# Designing a nanobody against flagellar protein FliT

Target, bacterial FliT: MKTRAERDIIFFEGMTLAALEQEDSAAFIECLLERQEVCERLVLSSTMIDADVAERFCGNEMRVIERLEEERSKLLKEIERYSDNQRALRSYSPKFPLPPVPAFFSLKK

Starting nanobody (both chains are numbered sequentially): QVQLQESGGGLVQAGGSLRLSCAASGSISSSYTTGWYRQAPGKQREFVAISLDDEIGYAGSVKGRFTISRDNAKNTVYLQMNSLEPEDTAVYYCNVNRRGVQYWGQGTQVTVSA

The two are predicted to dock like this:
Amino acid sequence: MKTRAERDIIFFEGMTLAALEQEDSAAFIECLLERQEVCERLVLSSTMIDADVAERFCGNEMRVIERLEEERSKLLKEIERYSDNQRALRSYSPKFPLPPVPAFFSLKK
Amino acid sequence: QVQLQESGGGLVQAGGSLRLSCAASGSISSSYTTGWYRQAPGKQREFVAISLDDEIGYAGSVKGRFTISRDNAKNTVYLQMNSLEPEDTAVYYCNVNRRGVQYWGQGTQVTVSA
Repeated sequence: MKTRAERDIIFFEGMTLAALEQEDSAAFIECLLERQEVCERLVLSSTMIDADVAERFCGNEMRVIERLEEERSKLLKEIERYSDNQRALRSYSPKFPLPPVPAFFSLKK
Repeated sequence: QVQLQESGGGLVQAGGSLRLSCAASGSISSSYTTGWYRQAPGKQREFVAISLDDEIGYAGSVKGRFTISRDNAKNTVYLQMNSLEPEDTAVYYCNVNRRGVQYWGQGTQVTVSA
């Protein structure tokens, strides 16, 4: 017979693996948010967990953290590129005559 | 060791329904999560549904349309899919996870036409 805490441990692992299967960033975050409800129950529990379960949790959590760092890195890189483009545009000093701006360039404002 | 065999896939019109089955070899007890995943062409496999006893989770894109269930007497997991959309077209995989070891079926094709 399994206790509620033992079932929550198993379900938490399942949700973690489900999240890691998500290619889409928003879907990945959504799975983690749904996992949070189970996590809160587990934190309130005083259940002892076996060493092999703890090792799997740690391994999976490292994968989640690594995936989160990848998402954060993509976002920061995107912000940096945007900032660099603005700086380059303001300080542009062409070696050649500047061509006339086509009408469709002026529409992108 | 668990072997999984999906069935029930096919072609269905948008708005239609389909029920997938996953027969498991060996007992799938309450020590296991059971689930469904899907893989559309050119995409990674994505989560659809997971259950353990009365605890059930769904991907947001299928909530309210899909229902996971289990028949312990038949050692079979089901996915009832209602209000199907073309975006649900994929190969659907049954999954069982026991102590971090995942077992997968070979998949069943679901195609939803407009």

All structures and binding effects here are model predictions, not experimental findings.

## Thr33→Val, Glu55→Leu, Arg99→Gly

Problem: What happens when each of the nanobody's binding loops, CDR1, CDR2 and CDR3, loses a polar side chain?

Solution: The calculation disfavors this mutant and finds no reliable binding position. In the parent, which stays, Thr33 rests on target Ile10, Glu55 pairs with target Arg41, and Arg99 makes a backbone hydrogen bond with target Arg56. Leucine cannot keep that salt bridge, but no change is isolated.

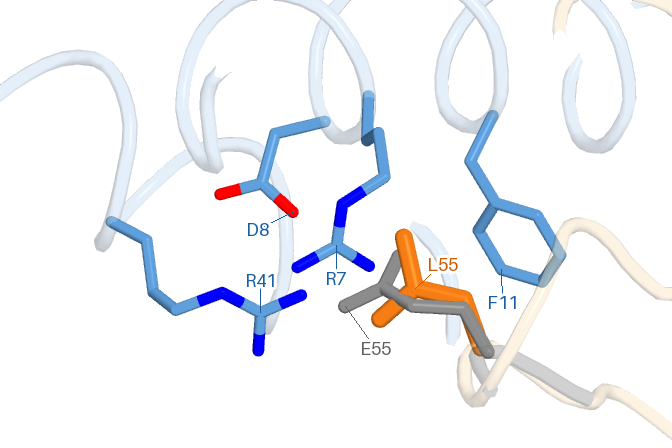
Glu55→Leu near Arg7, Asp8, Phe11 and Arg41, with old side chains gray, new ones orange and target residues blue. Dashes in these pictures mark polar contacts in a single prediction; some don't hold up in repeat predictions, and the text doesn't count them.

## Ser31→Gly, Glu55→Asp, Gly57→Pro

Problem: Do shorter side chains in CDR1 and CDR2, plus a CDR2 proline, help?

Solution: Predicted binding is much weaker, with no dependable placement. Glycine lacks the hydroxyl Ser31 offers target Lys2, aspartate may fall short of Arg41, and proline may strain the loop.

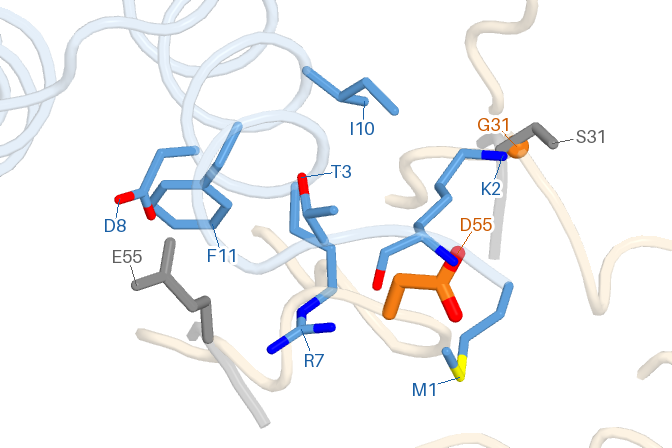
Glu55→Asp and Ser31→Gly, overlaid on the parent's pose, near target Lys2, Asp8 and Phe11.

## Glu55→Tyr, Ile56→Thr, Asn97→Leu

Problem: How do two CDR2 changes fare alongside a CDR3 leucine?

Solution: The modelled interaction gets stronger, and this mutant becomes the parent. Glu55 sat near the like-charged target Asp8. Tyr55 gives up the Arg41 salt bridge but hydrogen-bonds to Asp8 and lies against target Arg7, Asp8 and Phe11. Leu97 packs against target Glu13 and Leu17, which asparagine only grazed, while Thr56 stays peripheral. Either gain could outweigh the loss of Arg99's hydrogen bond.

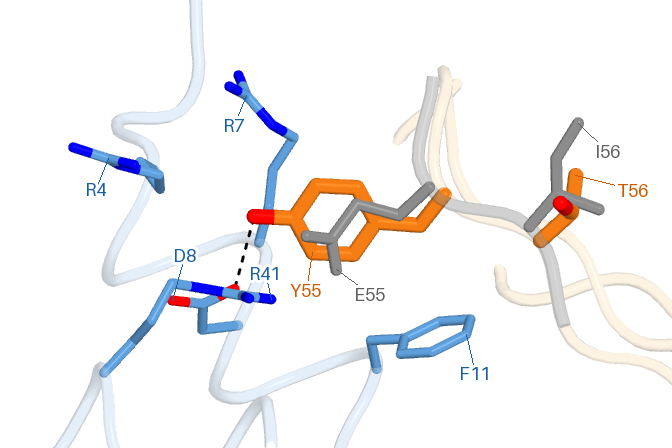
Glu55→Tyr and Ile56→Thr near target Arg7, Asp8, Phe11 and Arg41.

## Thr33→Val, Gly57→Ser, Arg99→Gly

Problem: What follows from a CDR1 valine, a CDR2 serine and a CDR3 glycine?

Solution: The calculation strongly favors this mutant, the new parent. Val33 replaces a barely engaged threonine and meets hydrophobic target Ile10 and Phe11. Ser57 adds Phe11 packing and a hydrogen bond to target Glu34, which loses its salt bridge with nanobody Lys63. Position 99 remains marginal. Val33 and Gly99 also appeared in the first mutant, so context evidently matters.

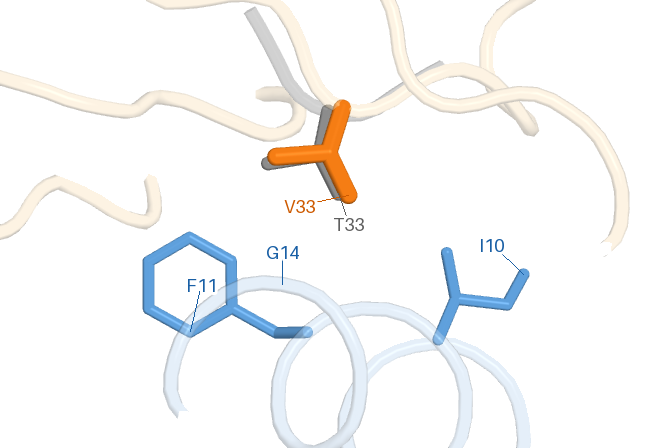
Thr33→Val beside target Ile10, Phe11 and Gly14.

## Val33→Leu, Ser51→His, Gly99→Asp

Problem: Does enlarging one residue in each loop pay?

Solution: Predicted binding is essentially unchanged, and the parent stays. Leu33 covers the same target Ile10 and Phe11 as valine, while His51 and Asp99 add no firm contact.

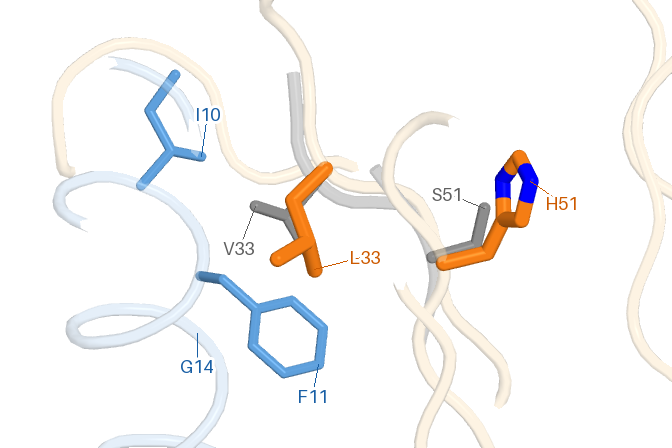
Val33→Leu and Ser51→His near target Ile10 and Phe11.

## Ser51→Arg, Ser57→Gln, Gly100→Asn

Problem: What do longer polar side chains do in CDR2 and CDR3?

Solution: They are predicted to weaken binding. Arg51 remains peripheral, Gln57 keeps the bond to target Glu34, and Asn100 reaches target Arg56. However, nanobody Leu97 and Gln102 lose packing on target Glu13 and Leu17, respectively, suggesting that CDR3 shifts.

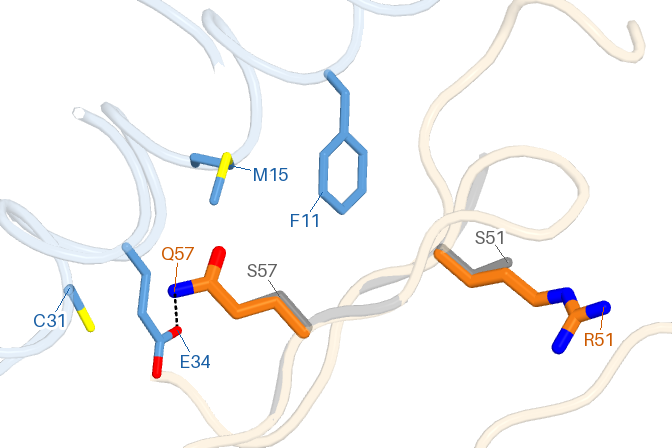
Ser57→Gln and Ser51→Arg near target Phe11, Met15 and Glu34.

## Leu52→Phe, Asp53→Tyr, Tyr55→His

Problem: How does CDR2 fare with three new rings?

Solution: The changes are predicted to destabilize the complex greatly. Phe52 keeps leucine's contacts and, like Tyr53, reaches target Lys2, but His55 loses target Arg7. Framework Phe47 also loses its backbone hydrogen bond with target Glu21. The added bulk may disturb the overall fit.

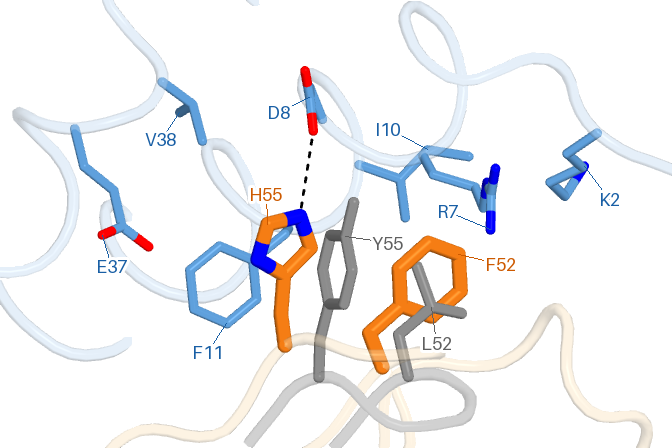
Tyr55→His and Leu52→Phe near target Lys2, Arg7, Asp8 and Phe11.

## Ser31→Asp, Tyr55→Glu, Gly99→Arg

Problem: What if each loop gains a charge?

Solution: The calculation has no real preference, so the parent remains. Asp31 drops the bond to target Lys2, and Arg99 hardly engages. Glu55 recovers its salt bridge with target Arg41, perhaps offsetting tyrosine's lost contacts.

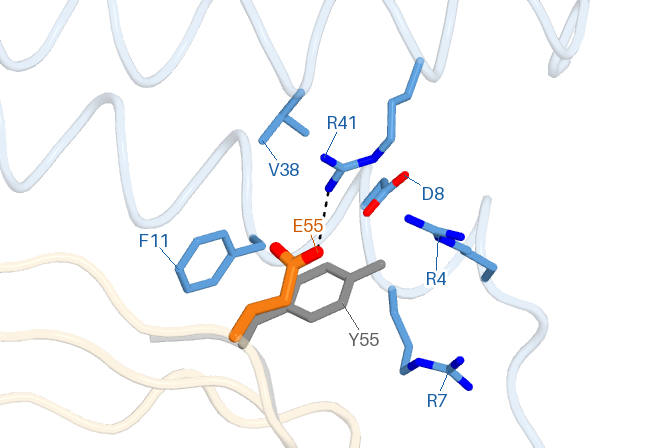
Tyr55→Glu among target Arg7, Asp8, Phe11 and Arg41.

## Leu52→Ile, Thr56→Leu, Gly100→Ala

Problem: How are three aliphatic replacements in CDR2 and CDR3 received?

Solution: They are strongly disfavored by the calculation, which cannot settle on a pose. Leu52 had nestled against target Arg7, Ile10 and Phe11, and isoleucine branches differently. Positions 56 and 100 made little contact, but could affect loop shape.

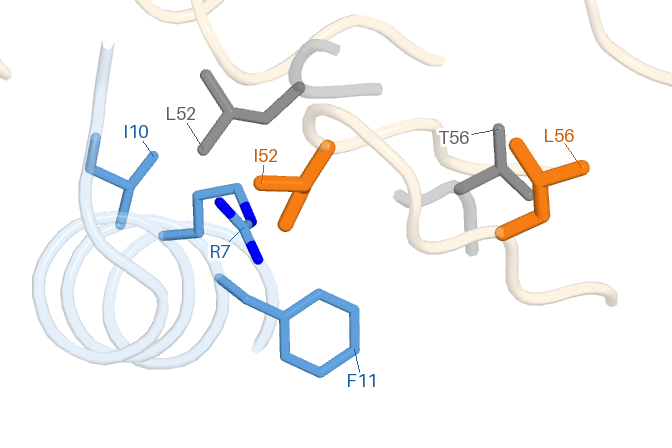
Leu52→Ile and Thr56→Leu near target Arg7, Ile10 and Phe11.

## Tyr55→Ile

Problem: Can a purely hydrophobic side chain serve at this CDR2 position?

Solution: This mutant is predicted to bind more weakly. Isoleucine keeps target Phe11 but loses Arg7 and Asp8. Having no polar tip, it probably suits these charged surroundings poorly.

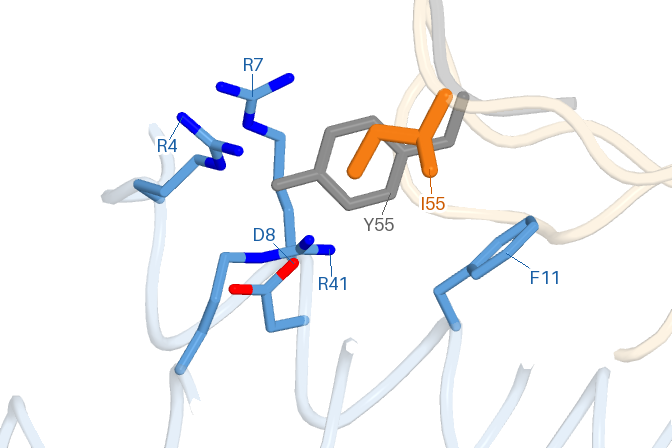
Tyr55→Ile near target Arg7, Asp8 and Phe11.

## Tyr55→Gln

Problem: What about a neutral amide there?

Solution: The modelled interaction holds steady, and the parent keeps tyrosine. Gln55 also leaves target Arg7 and Asp8, but retains Phe11 and hydrogen-bonds to Arg41. Apparently this position can use either Asp8 or Arg41 as a polar partner.

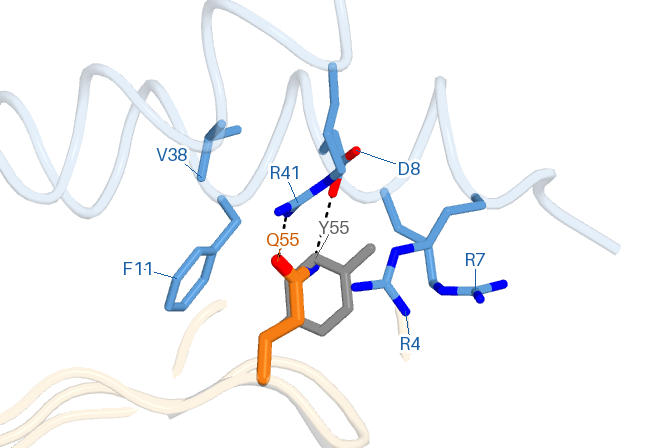
Tyr55→Gln near target Asp8, Phe11 and Arg41.

## Gly100→Gln

Problem: What does adding a side chain at this CDR3 position do?

Solution: It is predicted to weaken binding sharply, leaving no reliable pose. Gly100 only brushes target Glu13 and Arg56, so contacts do not explain this. The loop may need glycine's small size or backbone freedom.

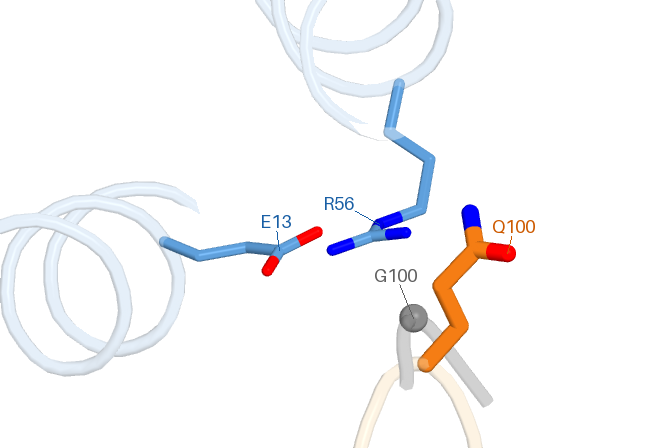
Gly100→Gln near target Glu13 and Arg56.

## Val33→Ile, Ile50→Leu, Asp54→Asn

Problem: How much do three conservative changes in CDR1 and CDR2 matter?

Solution: The modelled interaction gets much weaker. Ile33 loses target Phe11, Leu50 loses target Gly14, and Asn54 makes no lasting contact. The nanobody's Phe47 also loses its backbone bond to target Glu21. Exact shape probably counts on this hydrophobic surface.

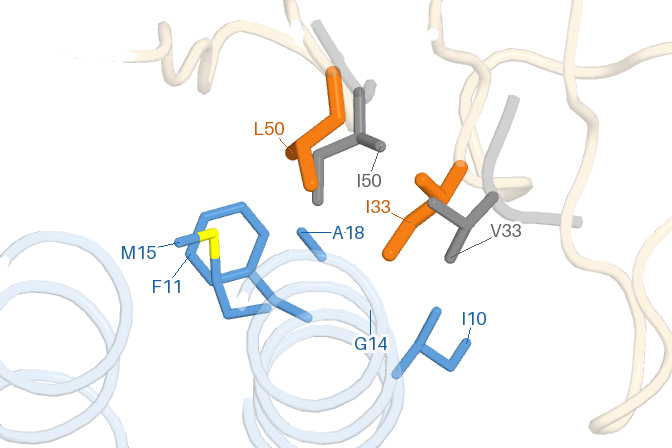
Ile50→Leu and Val33→Ile near target Ile10, Phe11, Gly14 and Met15.

## Tyr32→Asp

Problem: What happens when a CDR1 ring gives way to a small acid?

Solution: The change is predicted to strengthen binding and is carried forward. Neither residue touches the target steadily, so contacts offer no explanation. Loop shape or attraction to the target's basic amino-terminal stretch might contribute.

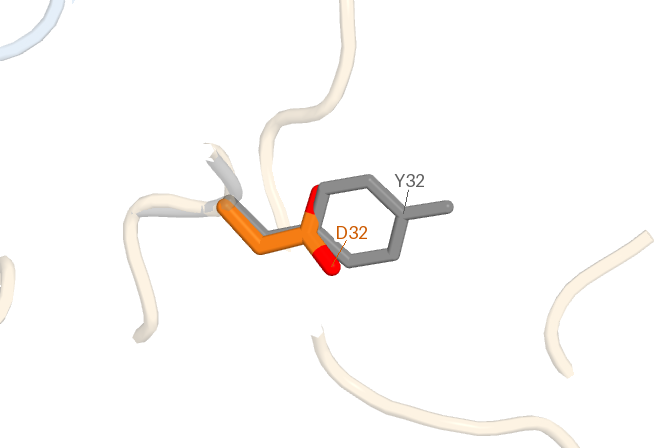
Tyr32→Asp, with no target residue close enough to draw.

## Ser31→Gly, Tyr55→Ser, Gly99→Asp

Problem: How does trimming CDR1 and CDR2 combine with a CDR3 acid?

Solution: Weaker binding is predicted. In this parent, Tyr55 hydrogen-bonds to both target Arg4 and Asp8, whereas Ser55 keeps only Phe11 packing and is presumably too short for a polar partner. Gly31 loses the bond to target Lys2, and Asp99 stays marginal.

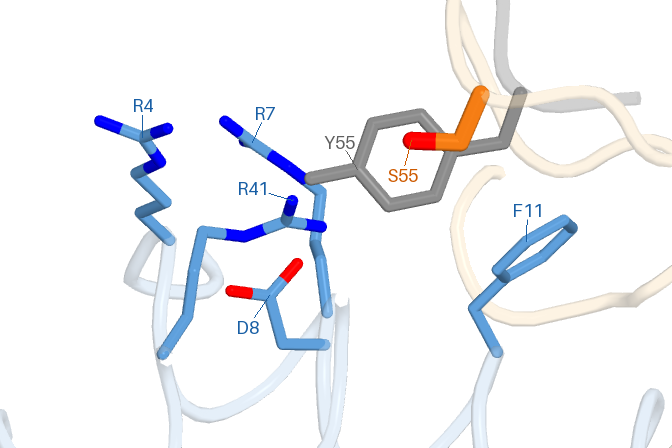
Tyr55→Ser near target Arg4, Asp8 and Phe11.

## Ser30→Glu, Leu52→Asn, Gly100→Arg

Problem: What comes of making one residue in each loop more polar?

Solution: The calculation strongly disfavors it. Asn52 abandons target Arg7 and Ile10, while Glu30 adds little. Arg100 forms a salt bridge with target Asp52 but approaches the like-charged Arg56. Lost packing and the replaced glycine are both plausible causes.

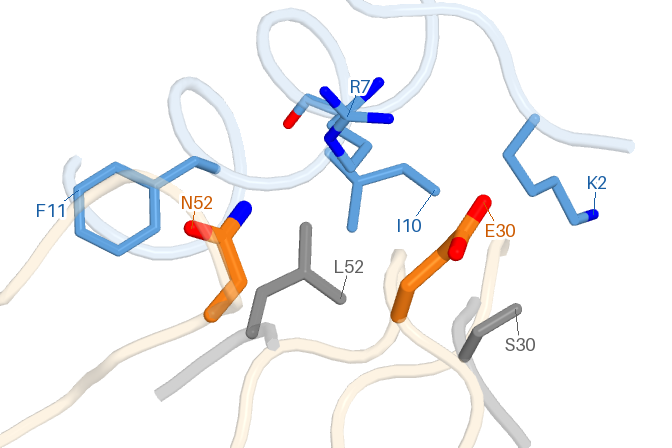
Leu52→Asn and Ser30→Glu near target Lys2, Arg7, Ile10 and Phe11.

## Ser31→Thr, Leu52→Arg, Tyr58→His

Problem: How does a CDR1 threonine fare with arginine and histidine in CDR2?

Solution: This mutant is predicted to bind far more weakly and has no dependable placement. Arginine would put a positive charge beside target Arg7, Ile10 and Phe11, where leucine packed. That seems likelier to matter than altering Ser31 or the noncontacting Tyr58, though no change is isolated.

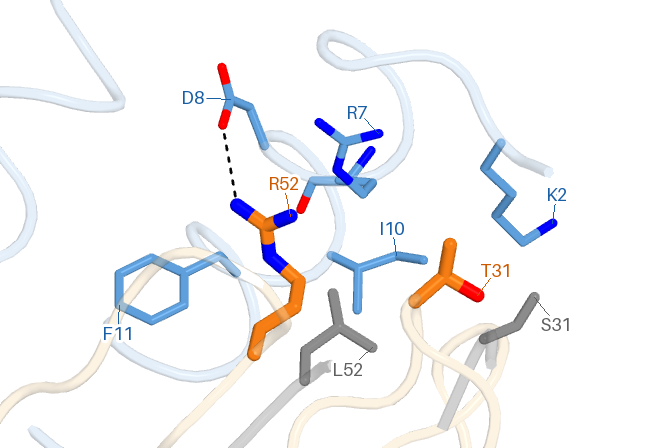
Leu52→Arg and Ser31→Thr near target Lys2, Arg7, Ile10 and Phe11.

## Ser31→Gly

Problem: What does this CDR1 change do alone?

Solution: Predicted binding barely moves, and serine stays. The hydrogen bond to target Lys2 disappears, so it seems dispensable. The earlier setbacks involving Gly31 probably arose from the accompanying changes.

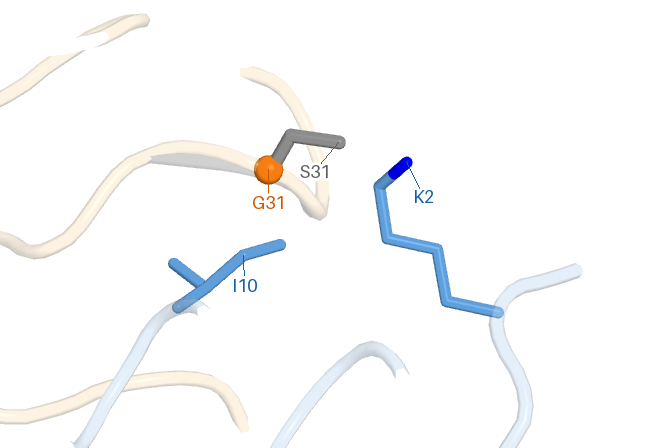
Ser31→Gly near target Lys2 and Ile10.

## Tyr58→Phe

Problem: Does removing this CDR2 hydroxyl matter?

Solution: The calculation is indifferent, and the parent is retained. Neither ring makes steady contact with the target.

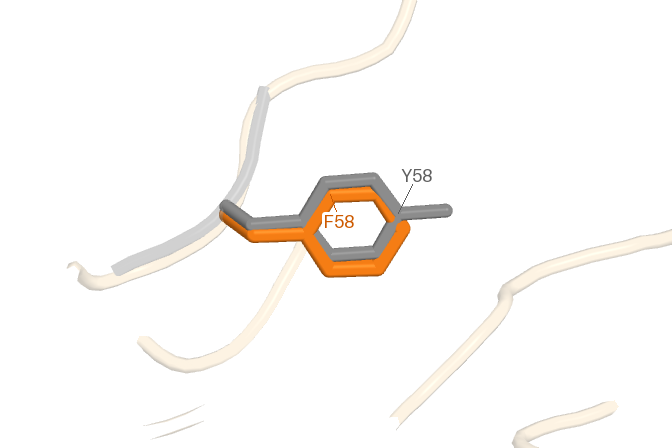
Tyr58→Phe, with no target residue close enough to draw.

## What the predictions favor

The best design carries Tyr32→Asp, Thr33→Val, Glu55→Tyr, Ile56→Thr, Gly57→Ser, Asn97→Leu and Arg99→Gly. It is predicted to bind much more tightly than the start, with a confidently modelled interface.

Final nanobody: QVQLQESGGGLVQAGGSLRLSCAASGSISSSDVTGWYRQAPGKQREFVAISLDDYTSYAGSVKGRFTISRDNAKNTVYLQMNSLEPEDTAVYYCNVLRGGVQYWGQGTQVTVSA

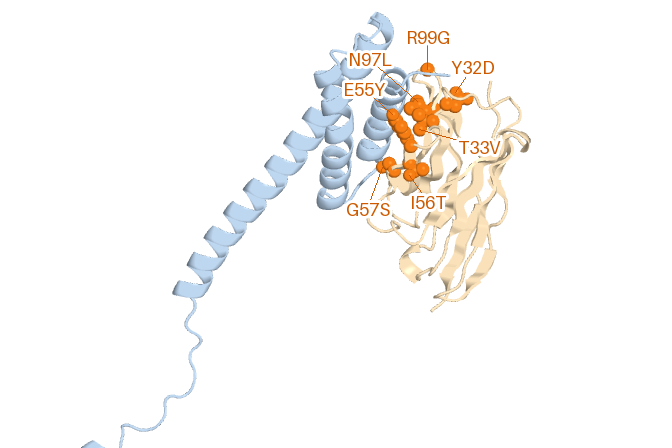
The final complex, with FliT pale blue, the nanobody pale orange and changed side chains as orange spheres.

The predictions favor closely fitted aliphatic side chains on the FliT helix bearing Ile10, Phe11, Gly14, Met15 and Leu17, supplied by nanobody Val33, Ile50, Leu52 and Leu97. Framework Tyr37 and Phe47, never varied, cover target Ala18 and Glu21, and framework Arg45 pairs with Glu21.

At the charged edge, nanobody position 55 does best with a long side chain that touches target Phe11 and ends in a polar group: tyrosine reaching Arg4 and Asp8, or glutamine reaching Arg41. Nanobody Ser57 supplies a hydroxyl for target Glu34, and Asp32 is favored without direct contact. Positions 31 and 99 appear tolerant.

The calculations argue against replacing nanobody Gly100 or putting a short or purely hydrophobic residue at 55. Leu52 is also best kept, since every mutant replacing it was strongly disfavored, although each carried other changes.